# Substitutions in a nanobody against an HPt domain-containing protein

The target is an HPt domain-containing protein from Eubacteriales.

Target sequence: MVDFHKLRELGFDSENAKERFLGSEEFYFSCMKIYIRANDIAKLTELCRACDWENALECVHTMKGSTGNLALYGLYSHYSAMTDLFRSGEPLKAASLLPEAQEMEEKMRSAAGFYSAPEDV

Starting nanobody, numbered sequentially along the chain: DVQLQASGGGSVQAGGSLRLSCVASQNKYRIYIMGWYRQVPGSQRERVALIRTRVIIYAGSVEGRFTISRDNAKNSIYLQMNNLKPEDSAVYYCRAYSRGSYWGQGTQVTVSS

Computed backbone of the complex, before any changes:
Amino acid sequence: MVDFHKLRELGFDSENAKERFLGSEEFYFSCMKIYIRANDIAKLTELCRACDWENALECVHTMKGSTGNLALYGLYSHYSAMTDLFRSGEPLKAASLLPEAQEMEEKMRSAAGFYSAPEDV
Amino acid sequence: DVQLQASGGGSVQAGGSLRLSCVASQNKYRIYIMGWYRQVPGSQRERVALIRTRVIIYAGSVEGRFTISRDNAKNSIYLQMNNLKPEDSAVYYCRAYSRGSYWGQGTQVTVSS
Repeated sequence: MVDFHKLRELGFDSENAKERFLGSEEFYFSCMKIYIRANDIAKLTELCRACDWENALECVHTMKGSTGNLALYGLYSHYSAMTDLFRSGEPLKAASLLPEAQEMEEKMRSAAGFYSAPEDV
Repeated sequence: DVQLQASGGGSVQAGGSLRLSCVASQNKYRIYIMGWYRQVPGSQRERVALIRTRVIIYAGSVEGRFTISRDNAKNSIYLQMNNLKPEDSAVYYCRAYSRGSYWGQGTQVTVSS
């Protein structure tokens, strides 16, 4: 069962989501499942650990777009700020936002609760 | 979708203090991150400070002298500026991150030597 209370804590905008996904809850959560499976937060974490700032910027900019498309504006705004920090040549300050991003991503995964079928794929 | 009203600018001598305020209103959506930027004519806007729940980020040039704070009940942020230097003279802009990025109209700070 999806925990919509947790999603709203992440800035989930149900009206915007309905508009973007033509009212299809199934389509929305299939797109969210794709984002979760890509596991970009783990990729961003590794890139930051390796001090690979160019690829970290590319990764977080993609995550900004994905979370915006999913109407998750708590995450979107967070990744927007990280993108700005990387672009201004302040990668260590951008990376200082990573722990809170990891917490929010974990909350999103918990809220989604419907990794149904064998995620073996 | 958000109106940002910045105030508190003015003229002060070097070594003085000012406190800037920014109030967000008419916001339909939650504001997640707020901050202060500044701009001198002919330059790009420079980030001064950002604030979220637990994380506060300062530009190196103001660290230790400026303090950002936030009052969620009043939808406001503040910038306490101490030990001001002539290099701090600029138009200061409030910024909010919500469903987009929104800017206030700015408030002038002038520091004379």

Every structure and every effect on binding here is a computational prediction, not a measurement.

## Mutant 1

The binder takes three substitutions: isoleucine 33 to valine in CDR1, and arginine 54 to lysine and valine 55 to serine in CDR2. Ile33 grazes the target, Arg54 forms a salt bridge with target Glu103, and Val55 rests against target Leu97. With only these differences, would binding remain the same?

Result: No, it is predicted to increase, and all three carry forward. Lys54 keeps the bridge, and its backbone and Ser55 hydrogen-bond to target Glu100. These bonds may explain the gain, though no substitution is tested alone.

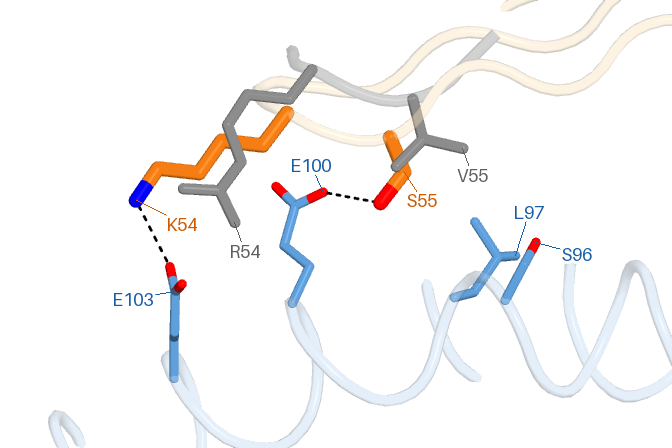
Valine 55 to serine and arginine 54 to lysine near target Leu97, Glu100 and Glu103, with old side chains gray, new ones orange and target residues blue. Throughout, dashed lines are the polar contacts of just the one model drawn; the discussion ignores those that don't recur across predictions.

## Mutant 2

Binder Tyr32 lies against target Gly11, Tyr73, Gly74 and Ser77, Tyr58's backbone bonds to target Lys93, and Arg95 in CDR3 pairs with target Asp84. Would changing tyrosine 32 to leucine, tyrosine 58 to threonine and arginine 95 to histidine make a stronger or weaker candidate?

Result: Far weaker, by prediction. The binder cannot be placed reliably. Losing the Asp84 salt bridge is one possible cause.

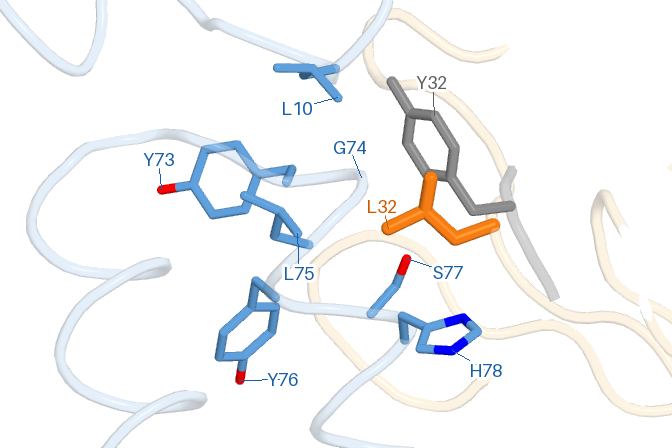
Tyrosine 32 to leucine, overlaid on the earlier pose, near target Tyr73, Gly74 and Ser77.

## Mutant 3

In the binder's CDR1, Tyr29 only brushes target Asp13. Any binding penalty from changing tyrosine 29 to asparagine?

Result: None; it's a predicted bonus, and Asn29 joins the best design so far. It makes no lasting target contact, so the contacts leave the gain unexplained.

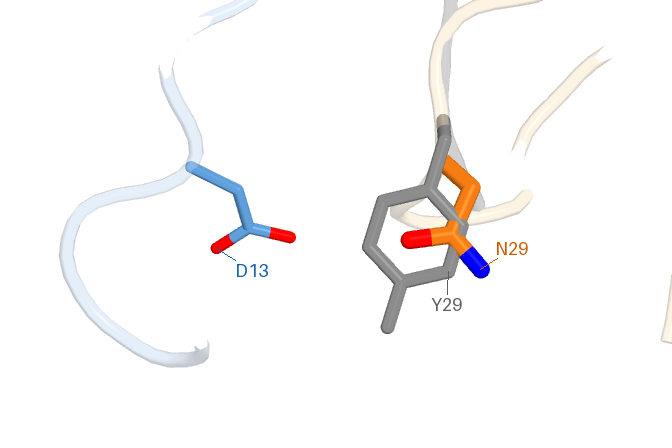
Tyrosine 29 to asparagine near target Asp13.

## Mutant 4

Binder Arg95 forms a salt bridge with target Asp84. Weaker or stronger: the binder with arginine 95 changed to leucine?

Result: Much weaker in the model, with no dependable pose. Leucine cannot pair with a carboxylate, which suggests that the bridge matters.

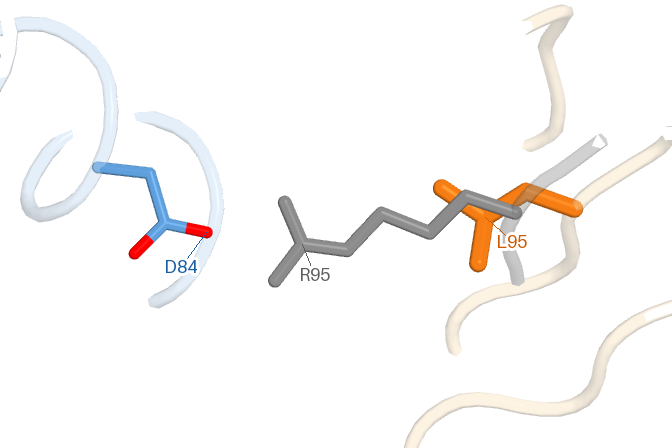
Arginine 95 to leucine near target Asp84.

## Mutant 5

Binder Ile57, in CDR2, nestles against target Lys93 and Leu97. If isoleucine 57 to asparagine were the only change, would binding remain the same?

Result: No, predicted binding falls sharply, and the binder's placement becomes uncertain. A polar amide probably suits this greasy patch poorly.

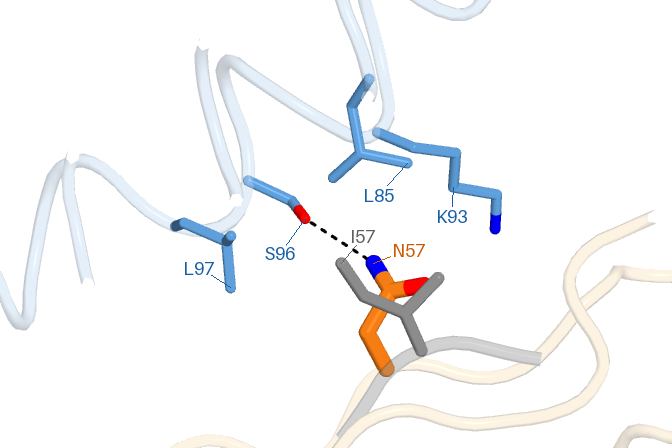
Isoleucine 57 to asparagine near target Leu85, Lys93 and Leu97.

## Mutant 6

Binder Thr53 skims target Glu100, while Lys54 pairs with target Glu103. Would changing threonine 53 to serine and lysine 54 to glycine give a stronger or weaker candidate?

Result: Far weaker, the prediction suggests. Ser53 hydrogen-bonds to Glu100, but the Glu103 bridge disappears. That loss, or glycine's flexibility, may outweigh the new bond.

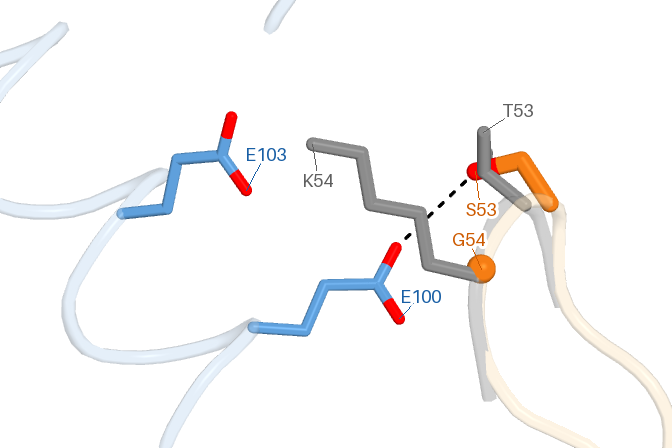
Lysine 54 to glycine and threonine 53 to serine near target Glu100 and Glu103.

## Mutant 7

Return to binder Arg95, the partner of target Asp84. Any binding penalty from changing arginine 95 to asparagine?

Result: Yes, a predicted penalty. Asn95 holds no steady target contact, although binder Arg30 gains a hydrogen bond to the backbone of target Arg8. A short, neutral amide apparently cannot replace arginine's reach and charge.

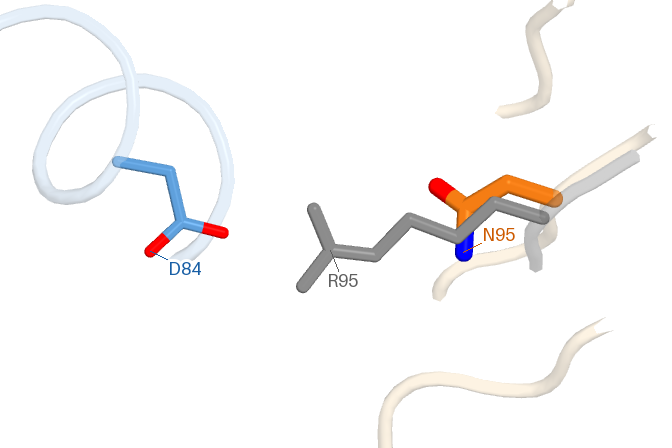
Arginine 95 to asparagine near target Asp84.

## Mutant 8

Binder Lys54 offers its positive charge to target Glu103. Weaker or stronger: the binder with lysine 54 changed to asparagine?

Result: Weaker, as computed. Asn54 hydrogen-bonds to Glu103 and, through its backbone, to target Glu100, while binder Arg52 loses its bond to target Gly74. Neutral hydrogen bonds seem an incomplete replacement for the charge pair.

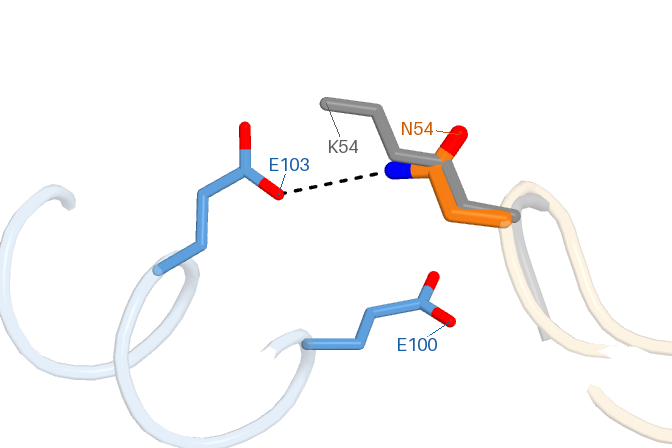
Lysine 54 to asparagine near target Glu100 and Glu103.

## Mutant 9

Binder Val33 grazes target Ser77, His78 and Ala81, Lys54 pairs with target Glu103, and Ser55 bonds to target Glu100. Would binding stay the same after changing valine 33 to isoleucine, lysine 54 to arginine and serine 55 to valine?

Result: No, this reversal of mutant 1 is predicted to decrease it greatly. Arg54 keeps the bridge, but Val55 trades the Glu100 bonds for contact with target Leu97, and binder Arg52 loses its bond to target Gly74. The missing hydrogen bonds are a plausible cause.

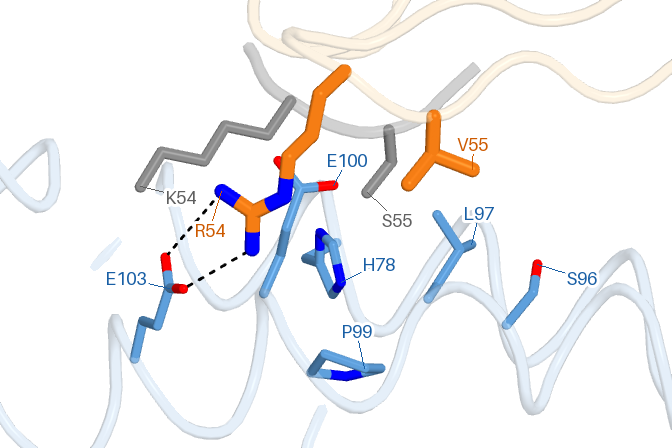
Serine 55 to valine and lysine 54 to arginine near target Leu97, Glu100 and Glu103.

## Mutant 10

Binder Lys54 bridges to target Glu103. Tyr97, in CDR3, covers target Ser77, Ser80 and Ala81 and hydrogen-bonds to Asp84. Would changing lysine 54 to asparagine and tyrosine 97 to leucine make a stronger or weaker candidate?

Result: Far weaker in the prediction, which yields no trustworthy pose. Asn54 alone costs less, so losing tyrosine's ring and hydroxyl probably adds to the damage.

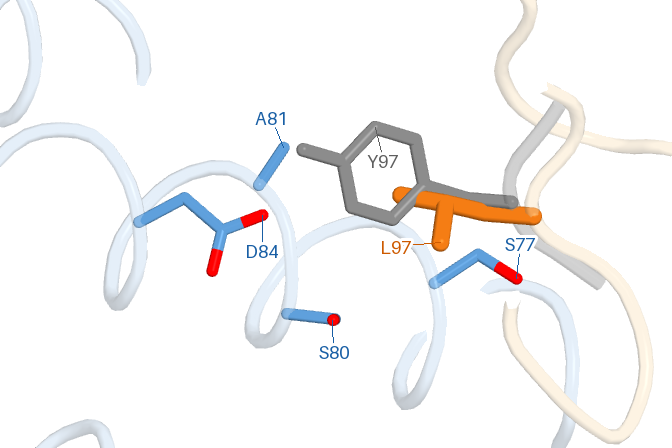
Tyrosine 97 to leucine near target Ser77, Ser80, Ala81 and Asp84.

## Mutant 11

Binder Leu50, in CDR2, lightly touches target Ala81 and Leu85. Any binding penalty from changing leucine 50 to threonine?

Result: Yes, a large predicted penalty, and the pose is uncertain. Such faint contacts don't explain it; leucine may support neighboring binder residues.

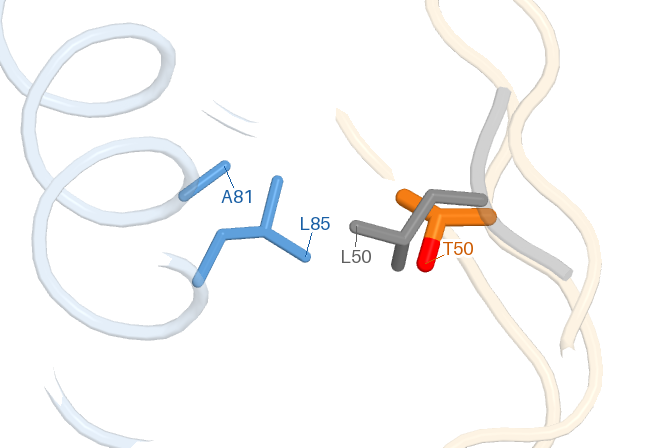
Leucine 50 to threonine near target Ala81 and Leu85.

## Mutant 12

Binder Gly100, in CDR3, has no consistent target contact. Weaker or stronger: the binder with glycine 100 changed to tryptophan?

Result: Much weaker, as modelled. Trp100 finds no steady partner either. Binder Arg30 gains a bond to target Arg8, but binder Arg99 loses its salt bridge with target Asp13, perhaps because replacing glycine reshapes the loop.

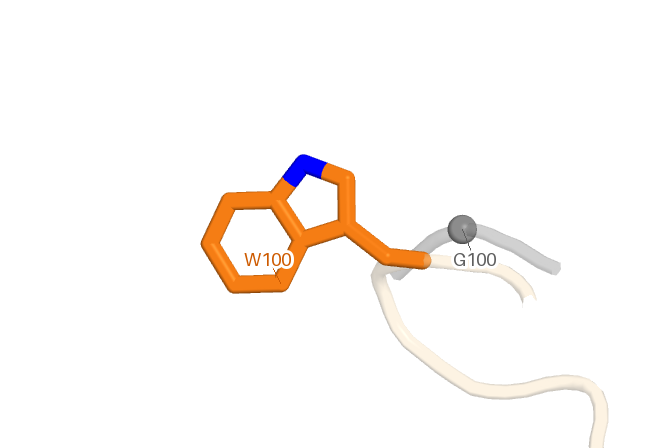
Glycine 100 to tryptophan, with no target residue close enough to draw.

## Mutant 13

Binder Leu50 just reaches target Ala81 and Leu85, while Gly100 has no regular partner. With leucine 50 changed to tyrosine and glycine 100 to asparagine, would binding remain the same?

Result: No, computed binding drops steeply. Tyr50 presses against both target residues, Asn100 stays unengaged, and binder Arg30 bonds to target Glu9's backbone. However, binder Tyr32 and Tyr97 lose their packing against target Ser77 and Ala81, respectively. Crowding or an altered loop could be responsible.

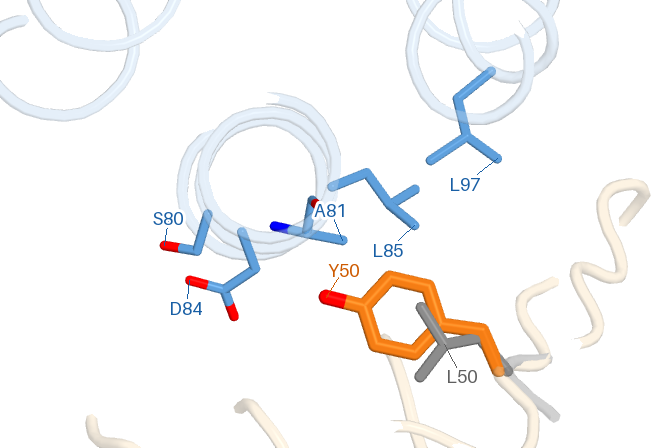
Leucine 50 to tyrosine near target Ala81, Asp84 and Leu85.

## Mutant 14

Binder Tyr32 contacts target Gly11, Tyr73, Gly74 and Ser77. Arg52, in CDR2, hydrogen-bonds to target Gly74 and His78, touches Met104 and forms a salt bridge with Glu100. Would changing tyrosine 32 to phenylalanine and arginine 52 to leucine give a stronger or weaker candidate?

Result: Far stronger, by prediction, and both carry forward. Phe32 settles against target Leu10, Gly11 and Gly74, and Leu52 against target His78 and Leu97. Binder Thr53 and Lys54 gain contacts with Glu100. Nonpolar groups cost less to strip of water, which may help, but neither substitution can be credited alone.

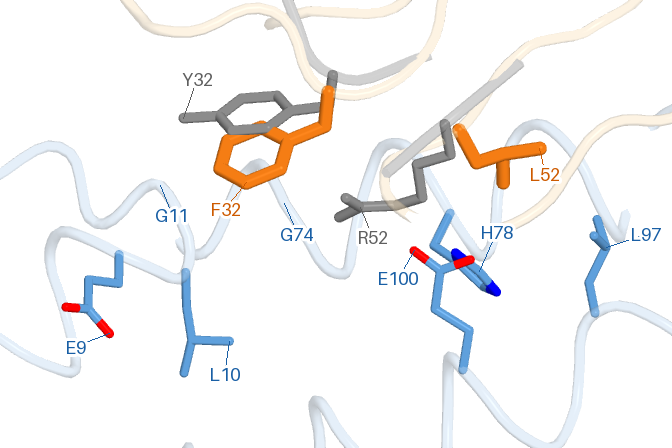
Tyrosine 32 to phenylalanine and arginine 52 to leucine near target Leu10, Gly74, His78 and Leu97.

## Mutant 15

Binder Tyr58 bonds through its backbone to target Lys93, while Tyr97 spans target Ser77, Ser80 and Ala81 and bonds to Asp84. Any binding penalty from changing tyrosine 58 to leucine and tyrosine 97 to arginine?

Result: Essentially none is predicted, and no bonus either, so both tyrosines stay. Leu58 preserves the backbone bond. Arg97 touches Ala81 and forms a salt bridge with Asp84, possibly compensating for the lost ring.

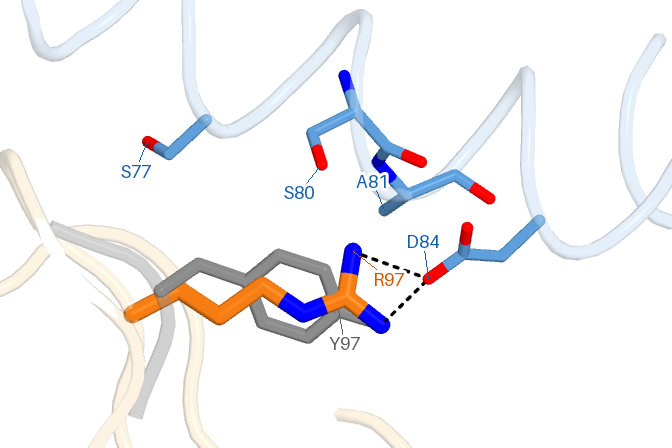
Tyrosine 97 to arginine near target Ser80, Ala81 and Asp84.

## Mutant 16

Binder Leu50 brushes target Ala81 and Leu85, Ser55 bonds to target Glu100, and Tyr97 to target Asp84. Weaker or stronger: the binder with leucine 50 changed to glutamine, serine 55 to aspartate and tyrosine 97 to phenylalanine?

Result: Much weaker in the model. Gln50 grazes only Ala81, Asp55 puts a negative charge beside Glu100, and Phe97 cannot bond to Asp84. Binder Arg99 also loses its bridge to target Asp13. Repulsion and lost bonds may both contribute.

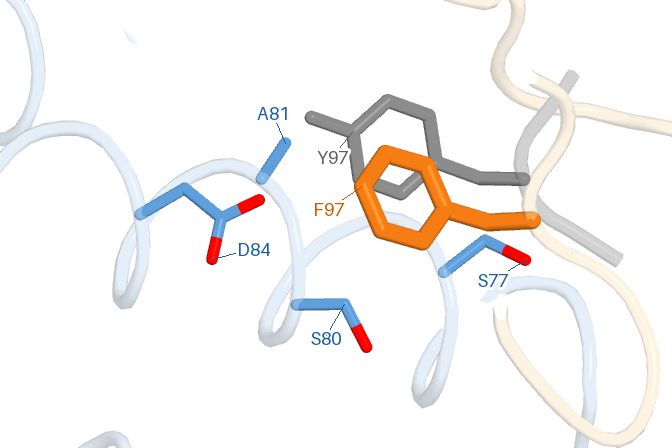
Tyrosine 97 to phenylalanine near target Ser77, Ser80 and Asp84.

## What does this target want?

The best design overall is mutant 14, predicted to bind far better than the start. It carries the substituted residues Asn29, Phe32, Val33, Leu52, Lys54 and Ser55.

Final sequence: DVQLQASGGGSVQAGGSLRLSCVASQNKNRIFVMGWYRQVPGSQRERVALILTKSIIYAGSVEGRFTISRDNAKNSIYLQMNNLKPEDSAVYYCRAYSRGSYWGQGTQVTVSS

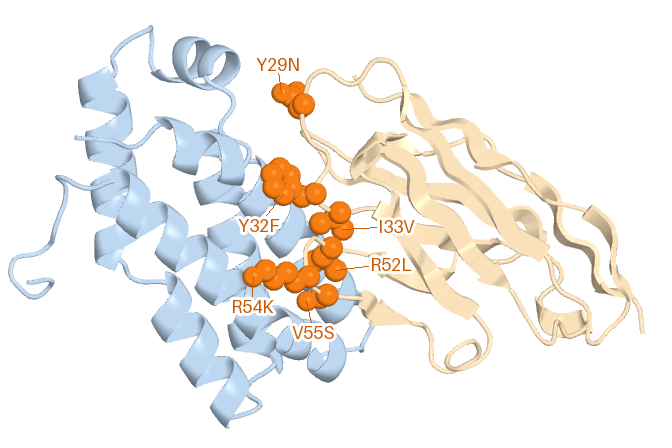
The final complex, with the target pale blue, the binder pale orange and side chains that differ from the start as orange spheres.

The predictions favor positive charges facing the target's acids: binder Arg95 with Asp84 and Lys54 with Glu103. Binder Arg99 and framework Arg47 also bridge to target Asp13 and Glu90, respectively, though neither is varied.

They favor nonpolar packing from binder Ile57 and from Phe32 and Leu52, which are tested only as a pair. Combined substitutions also suggest a small hydrogen-bond donor at binder position 55 for target Glu100, and tyrosine or arginine at 97 to reach target Asp84.

On the binder, they disfavor removing the charge at 54 or 95, making 57 polar and, probably, placing an acid at 55. Leu50 and Gly100 also look worth keeping: despite little or no target contact, every mutant that replaces either is predicted to bind much more weakly.